Designing an antibody Fv against a DUF3104 domain-containing protein

The target is a DUF3104 domain-containing protein from Euhalothece natronophila: MSDENHTVFYGLRTEPDTDSPMQVAMVVNMGGDPLTVTLGDWLQLDLEEWEIAIASPGVTIEDLHAFELSDSQGVLLKPKKQ

The starting Fv, with VH and VL each numbered sequentially, is: VH: QVQLQQSGADLVRPGASVKLSCTASGFIFFGLNIHWVKQRPEQGLEWIGRINLYRGTAKYAPKFQDKATLTADTSSNTAYLQLSSLTSEDTAVYYCGRITSKISWGQGTTLTVSS VL: DIVMTQSQKLMSTSVGDRVSITCKASQIVGKRLAWYQQKPGQSPKPLIYLASLRDTGVPDRFTGSGSGTDFTLTINNVQSDDLADYFCLQLLDYPYTFGAGTKLELK

A model of the two together, with the target as the first chain:
């Protein structure tokens, strides 16, 4: 996946699996400064259909469409189950 | 990367029904929602509802619950907006669209209801 | 339903001016606010999303600000091409709802 800032890693991953229904999206801020994350924009996700799977300690997300990550924080998203 | 192609303009009589289509192409992730909006001349947009292309589940604005029916054909990645009991108030341009953090619309379909 | 109010229906301006168009939501919508531009007989053109981010191709003289319930679209150095209707909309909760618009005209 393309990276708008070389110190921030974000992307979408499909697990290799014969019935591979699971995709994950992630973002990690390694850029030193706080970052406003607009992952729905960056990866063109329908965030209504996604939920947080894992978040670094101290991450506060009031709106999944735009939230702040401090240095060394990350978030992993997964599709909601039906 | 998702692109939306809408069906062509239509002219119908009052009382009839019409079915407008919106086909998604490009890379499609699980859970793609297609939104529909109505625009009458010199007015802003009105949100009709949205449908999930994968699940086939729809949500509607209350104003449109008795007017609109949203359906999907997953095999062709096509969403449909059916409008029933047409009146002159249904004359409008109808857009399908993707709303993520951004809004992106298809090219629009003009519907004219004329007696 | 969340009511979106644009208190100014008409604003007169001159080329080169700075204008500010306001929008107020009846409930907190955070940053889930967008702006679009529309000229008579033309398709709507998205301008701003997430309250302050410019859509692709939108000049930097357009800026969005605010969060919560009070939002402003500011046009710096107004050009004749900017004379149009401007609408806000909230994208927080269904049904998505729209302001009634503000017309920007010369003089």
């Amino acid at each position: 996946m393309s990276d708008e800032n070389h110190t921030v890693f974000y992307g979408l991953r499909t697990e290799p699996d014969t019935d591979s229904p699971m995709q994950v999206a992630m973002v990690v801020n390694m850029g030193g400064d706080p970052l406003t994350v607009t992952l729905g924009d960056w990866l063109q996700l329908d965030l209504e259909e996604w939920e947080i799977a894992i978040a670094s300690p101290g991450v506060t997300i009031e709106d999944l469409h735009a939230f702040e990550l401090s240095d060394s924080q990350g978030v992993l998203l997964k599709p909601k189950k039906q | 990367q998702v692109q939306l192609q809408q069906s062509g303009a239509d002219l119908v009589r009052p009382g009839a029904s019409v079915k407008l289509s919106c086909t998604a192409s490009g890379f499609i992730f699980f859970g793609l929602n297609i939104h529909w909006v109505k625009q009458r001349p010199e007015q802003g947009l009105e949100w009709i509802g949205r449908i999930n292309l994968y699940r086939g589940t729809a949500k509607y604005a209350p104003k449109f619950q008795d007017k609109a029916t949203l359906t999907a054909d997953t095999s062709s990645n096509t969403a449909y907006l059916q409008l029933s009991s047409l009146t002159s108030e249904d004359t409008a341009v109808y857009y399908c669209g993707r709303i993520t953090s951004k809004i992106s619309w298809g090219q629009g379909t003009t519907l004219t209801v004329s007696s | 339903d969340i009511v979106m109010t644009q208190s100014q229906k008409l604003m007169s301006t001159s080329v080169g001016d700075r204008v500010s168009i306001t929008c107020k939501a009846s409930q907190i919508v955070g940053k889930r606010l967008a702006w679009y531009q529309q000229k008579p007989g033309q398709s709507p053109k998205p301008l701003i999303y997430l309250a302050s981010l410019r859509d692709t191709g939108v000049p930097d003289r357009f800026t969005g600000s605010g969060s919560g319930t009070d939002f402003t679209l500011t046009i710096n150095n107004v050009q004749s091409d900017d004379l149009a209707d401007y609408f806000c909309l909230q994208l927080l909760d269904y049904p998505y709802t729209f302001g009634a618009g503000t017309k920007l005209e010369l003089k």

All structures and effects described here come from computation, not from experiment.

Trial 1. VH T100N leaves computed binding about where it was. In CDR-H3, threonine packs against target L45 and D46, whereas asparagine keeps the D46 contact and hydrogen-bonds to the backbone of L45 and L47. The new bonds may only offset the lost packing, and the starting design remains the running best.

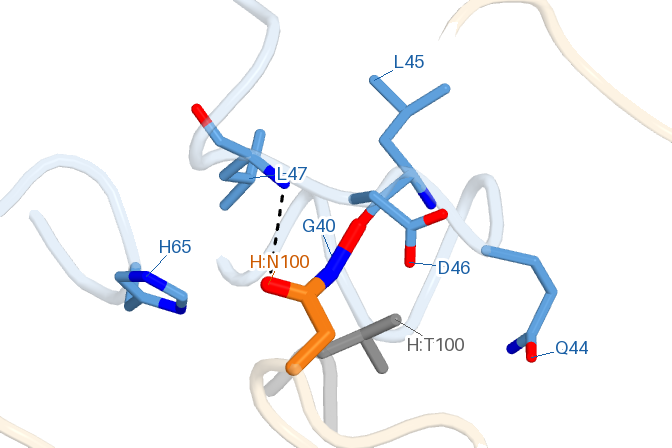
VH T100N is shown near target L45, D46 and L47, with the old side chain gray, the new one orange and target residues blue. Here and below, any dashes link polar atoms that lie close in one sampled model; some don't hold up in repeat predictions, and the text doesn't count them.

Trial 2. VL K31N gives a predicted loss. The CDR-L1 lysine has no steady partner, and asparagine adds a hydrogen bond to target D63. Elsewhere, VH F29 shifts from target L12 to Y10, and VH T100 leaves target D46. The local contact does not explain the loss, and K31 stays.

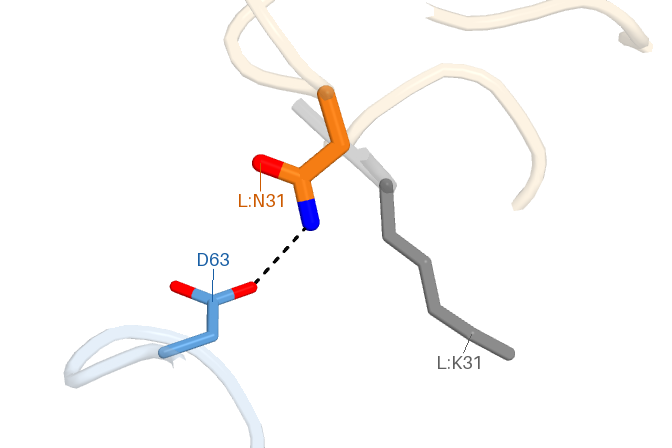
VL K31N is shown with target D63.

Trial 3. VL Y94R is disfavored by the calculation. The CDR-L3 tyrosine both packs on target E48 and hydrogen-bonds to it; with arginine, the complex cannot be placed reliably. A positive charge looks suitable beside glutamate, but E48 already pairs with VH R50 and K59, so a third may be a poor substitute for the ring.

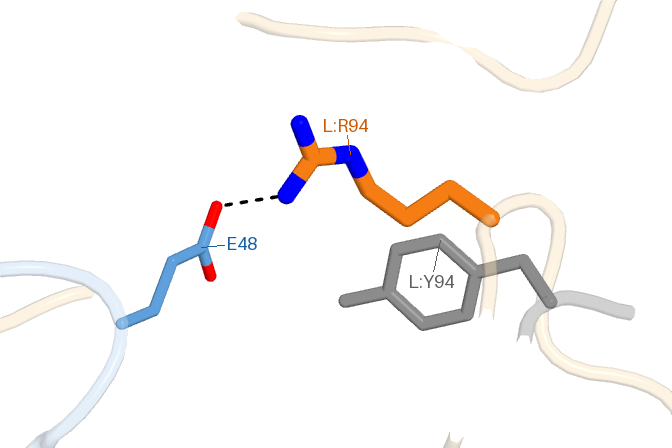
VL Y94R is shown with target E48.

Trial 4. With VL L53I, predicted affinity decreases. Both side chains only graze target T38 from CDR-L2, so moving the branch point adds no contact. VH T100 and K102 lose packing on target D46 and D41, while CDR-H1 gains some contacts and loses another, leaving the cause unclear.

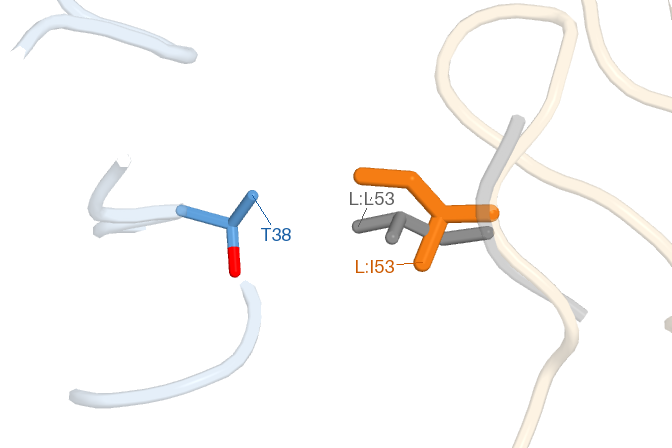
VL L53I is shown with target T38.

Trial 5. VH F30V makes no appreciable difference to computed binding. The CDR-H1 phenylalanine rests on target P79, while the smaller valine merely brushes Q23 and W50. The ring seems dispensable, although a new hydrogen bond from VH S101 to target H65 may compensate. The running best is unchanged.

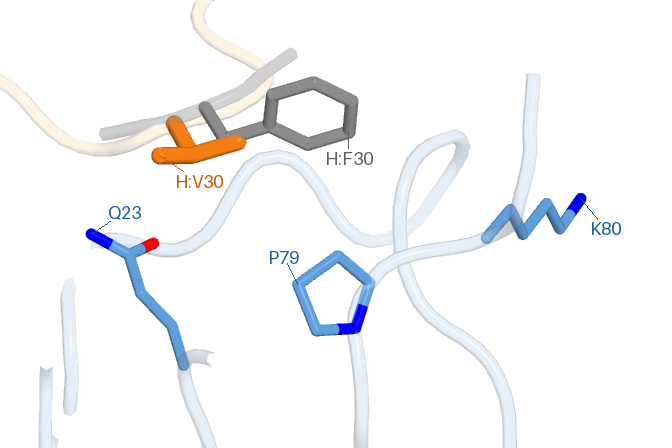
VH F30V is shown with target Q23, P79 and K80.

Trial 6. VH N33R + R55F + S101N brings a large predicted loss, with no dependable binding geometry. Beforehand, VH N33 hydrogen-bonds to target D46, E48 and E49, VH R55 forms a salt bridge with E49, and VH S101 makes only glancing contacts. Disturbing two partners of this acidic patch is a plausible cause, but the mutations cannot be judged separately.

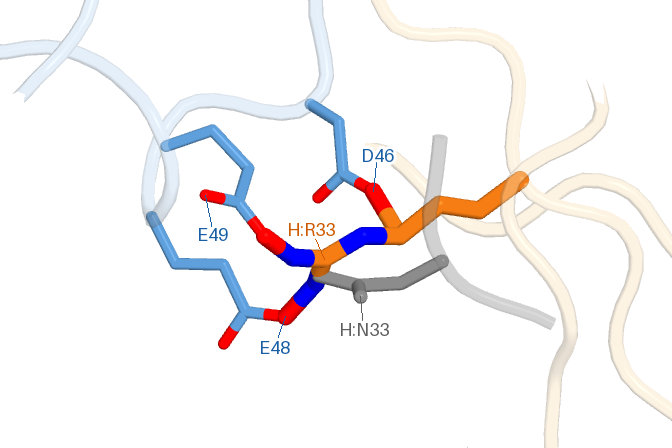
VH N33R is shown with target D46, E48 and E49.

Trial 7. VH Y54N + VH T100P + VL L50T sends computed binding sharply down, and the model finds no convincing complex. VH Y54 has no steady contact to lose, but VH T100 packs on target L45 and D46, and VL L50 on target T38 and A66. Proline may distort CDR-H3, and threonine offers less nonpolar surface than leucine; either could contribute.

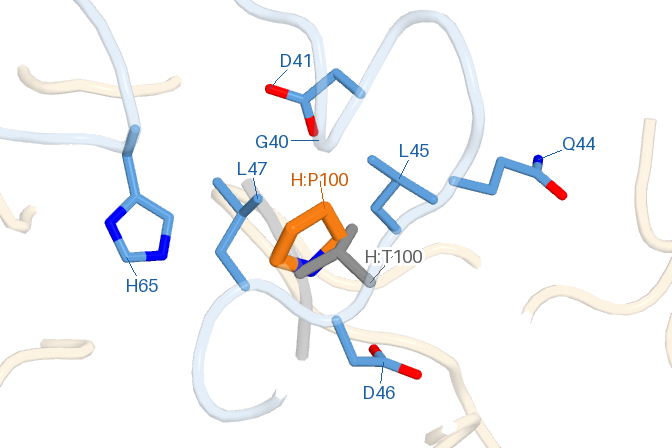
VH T100P is shown among target residues including Q44, L45 and D46.

Trial 8. VL L53F produces a predicted gain. Where leucine hardly reaches target T38, phenylalanine packs on both T36 and T38. A broad ring probably covers these strand threonines in a way that neither leucine nor isoleucine can. Contacts also shift elsewhere, with VH F29 moving from target L12 to Y10. This design becomes the running best.

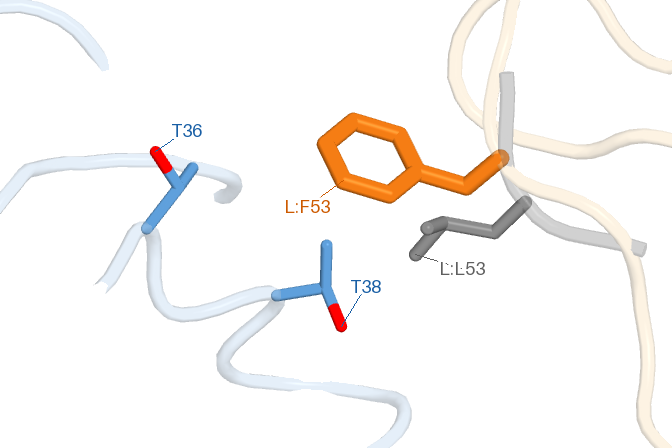
VL L53F is shown with target T36 and T38.

Trial 9. For VH T57N + VH K102H + VL R32Q, predicted affinity decreases greatly. VH position 57 has no steady contact with either side chain. Histidine at VH 102 loses the lysine's salt bridge to target D41, and glutamine at VL 32 still packs on target H65 but loses the hydrogen bond. Removing two positive charges facing an acidic target is the likely problem, though their shares are unknown.

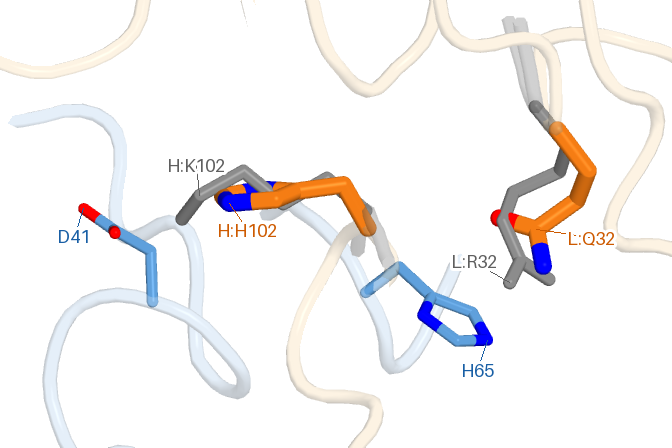
VL R32Q and VH K102H are shown with target D41 and H65.

Trial 10. VH F27T + VL R32G + VL F53K is strongly disfavored by the calculation, which yields no trustworthy pose. VH F27 has no steady contact here. Glycine removes the VL side chain that bonds to target H65, and lysine replaces the ring covering target T36 and T38. Both are plausible costs, but neither is isolated.

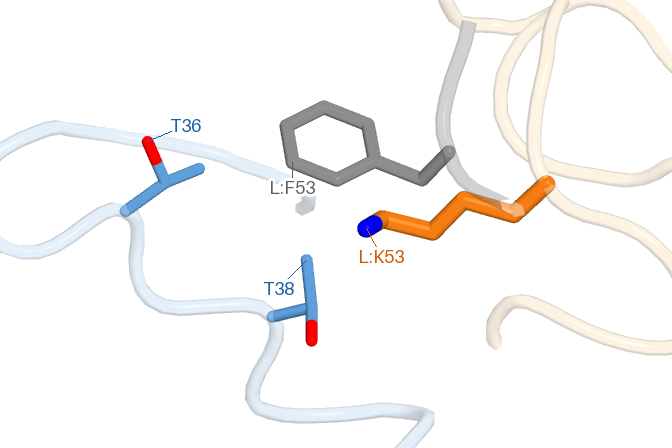
VL F53K is shown with target T36 and T38.

Trial 11. With VH F29M + F30P + I99Y, computed binding goes up. Methionine keeps the phenylalanine's contacts with target Y10, Q23 and L45 and adds W50. Proline still packs on Q23, reaches W50 and P79, and trades a backbone hydrogen bond to Q23 for one to W50. In CDR-H3, tyrosine packs on target D46, which isoleucine only skims. A flexible side chain beside a compact ring may fit the largely nonpolar patch more closely, but credit belongs to the set. All three mutations enter the running best.

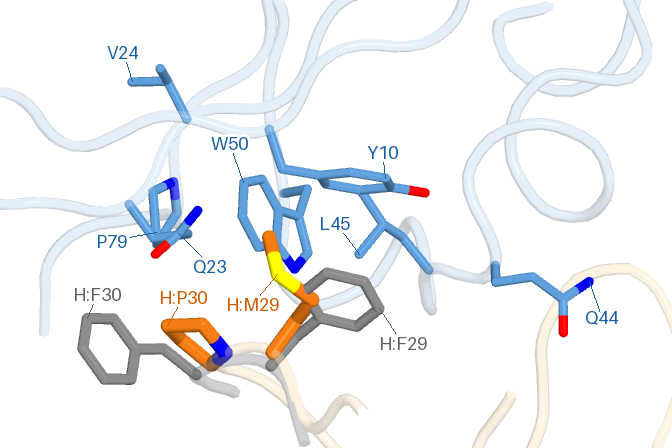
VH F29M and F30P are shown with target residues including Y10, Q23, L45, W50 and P79.

Trial 12. VH T100N, tried on this new background, results in a predicted loss. Threonine now packs on target Q44; asparagine keeps that contact, hydrogen-bonds to Q44 and adds a backbone-to-backbone bond with target D41. These contacts do not account for the decline. As in trial 1, extra hydrogen bonds bring no advantage, and T100 stays.

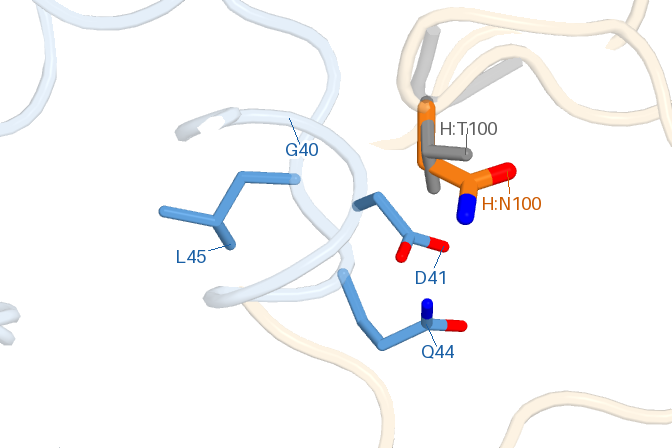
VH T100N is shown with target G40, D41, Q44 and L45.

Trial 13. After VL Y49L, predicted affinity is essentially unchanged. This framework tyrosine packs on target T38 and D41 and hydrogen-bonds to both, while leucine retains only the packing. The hydroxyl's bonds seem to add little, perhaps because water can serve these polar groups equally well. The running best keeps tyrosine.

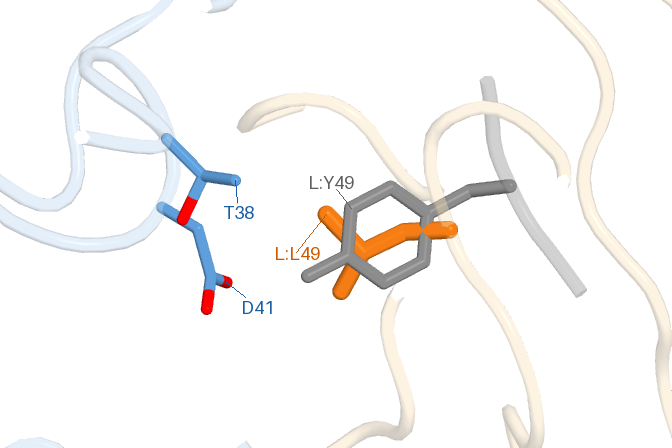
VL Y49L is shown with target T38 and D41.

Trial 14. VH T100L causes a large predicted loss. Threonine's packing on target Q44 gives way to a complex that cannot be modelled with confidence. Taken with the asparagine trials, this suggests a tight, partly polar site that suits small threonine and has little room for a larger hydrophobic group.

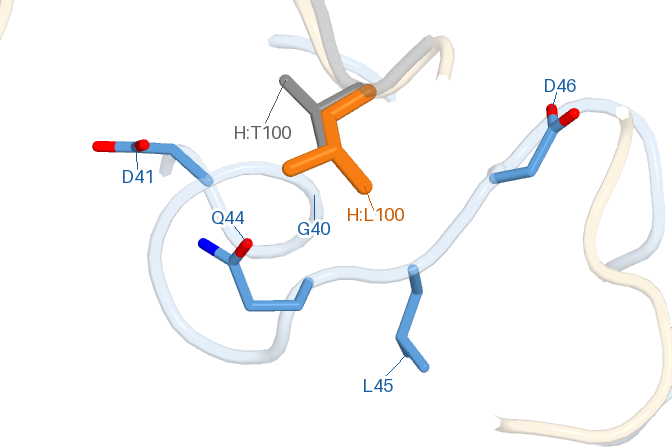
VH T100L is shown among target residues including D41, Q44 and L45.

Trial 15. VL Y49S is neither favored nor disfavored by the calculation. Serine gives up the tyrosine's packing and hydrogen bonds at target T38 and D41, keeping only a faint touch on D41. VH T100 gains contacts with target G40 and D41, possibly compensating. The position appears tolerant, but the running best does not change.

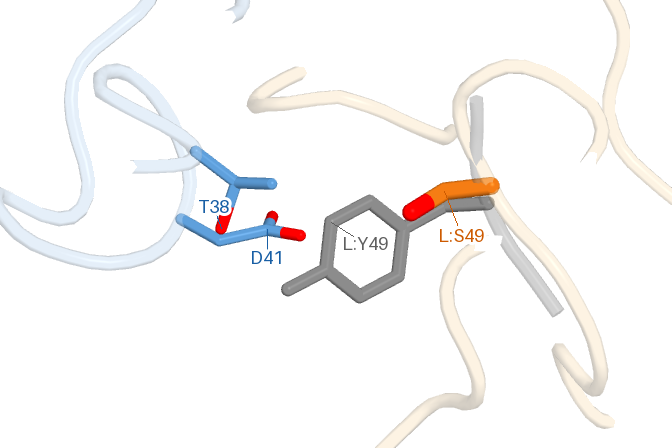
VL Y49S is shown with target T38 and D41.

Trial 16. Computed binding goes down with VH R98S. The CDR-H3 arginine hydrogen-bonds to target Q44, whereas serine makes no steady contact. VH F27 also loses target Y10, and VH P30 loses target W50. Arginine may therefore supply both reach and support for the neighboring loop, and it is retained.

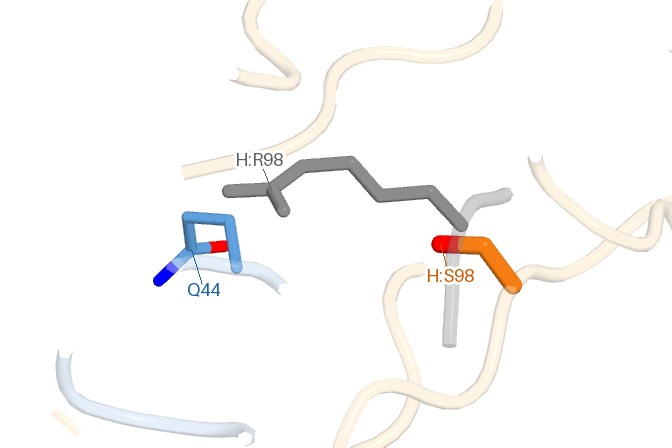
VH R98S is shown with target Q44.

Trial 17. VL K31N, on the current running best, gives a predicted gain and is carried forward. As in trial 2, asparagine replaces a lysine lacking steady contacts and hydrogen-bonds to target D63. This time VH S101 also switches its hydrogen bond from the backbone of target D41 to H65. The same D63 bond accompanies opposite outcomes, so the mutation's value seems to depend on the surrounding interface.

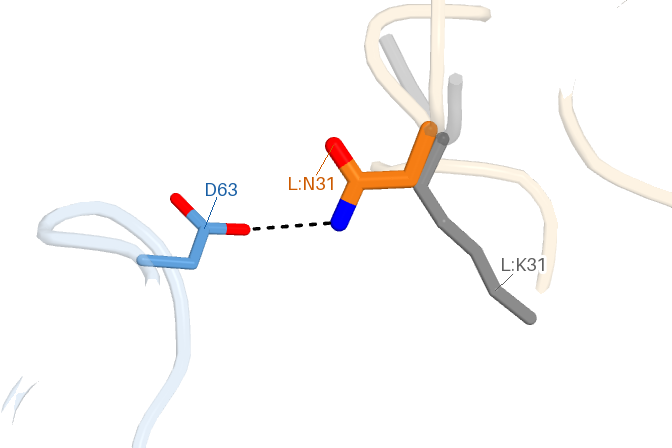
VL K31N is shown with target D63.

The overall best design carries VH F29M + F30P + I99Y and VL K31N + L53F. Its interface is modelled with confidence, and its predicted affinity is far above that of the start.

Its sequence is: VH: QVQLQQSGADLVRPGASVKLSCTASGFIMPGLNIHWVKQRPEQGLEWIGRINLYRGTAKYAPKFQDKATLTADTSSNTAYLQLSSLTSEDTAVYYCGRYTSKISWGQGTTLTVSS VL: DIVMTQSQKLMSTSVGDRVSITCKASQIVGNRLAWYQQKPGQSPKPLIYLASFRDTGVPDRFTGSGSGTDFTLTINNVQSDDLADYFCLQLLDYPYTFGAGTKLELK

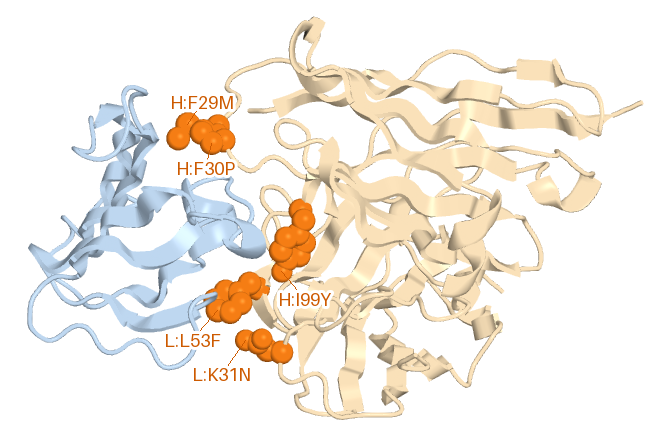
The final complex is shown with the target pale blue, the binder pale orange and the side chains that differ from the start as orange spheres.

For this target, the predictions favor positive and hydrogen-bonding side chains facing the acidic surface. VH R50 and K59 and VL Y94 meet target E48, VH N33 meets D46 and E49, VH K102 pairs with D41, and VH R98 reaches Q44. VL R32 and N31 engage target D63, although asparagine is favored only on the later background. Of these positions, only VL 31, VL 94 and VH 98 are tested singly.

The predictions also favor close packing: an aromatic ring at VL 53 over target T36 and T38 and, as a set, VH M29 and P30 against the patch around target W50 with VH Y99 on D46. VH 100 is best left as a small threonine, while VL 49 tolerates smaller residues. The changes to avoid are leucine at VH 100, isoleucine at VL 53, arginine at VL 94, serine at VH 98, and removing VH K102 and VL R32 together. An added hydrogen bond is not, by itself, a reliable sign of a predicted gain.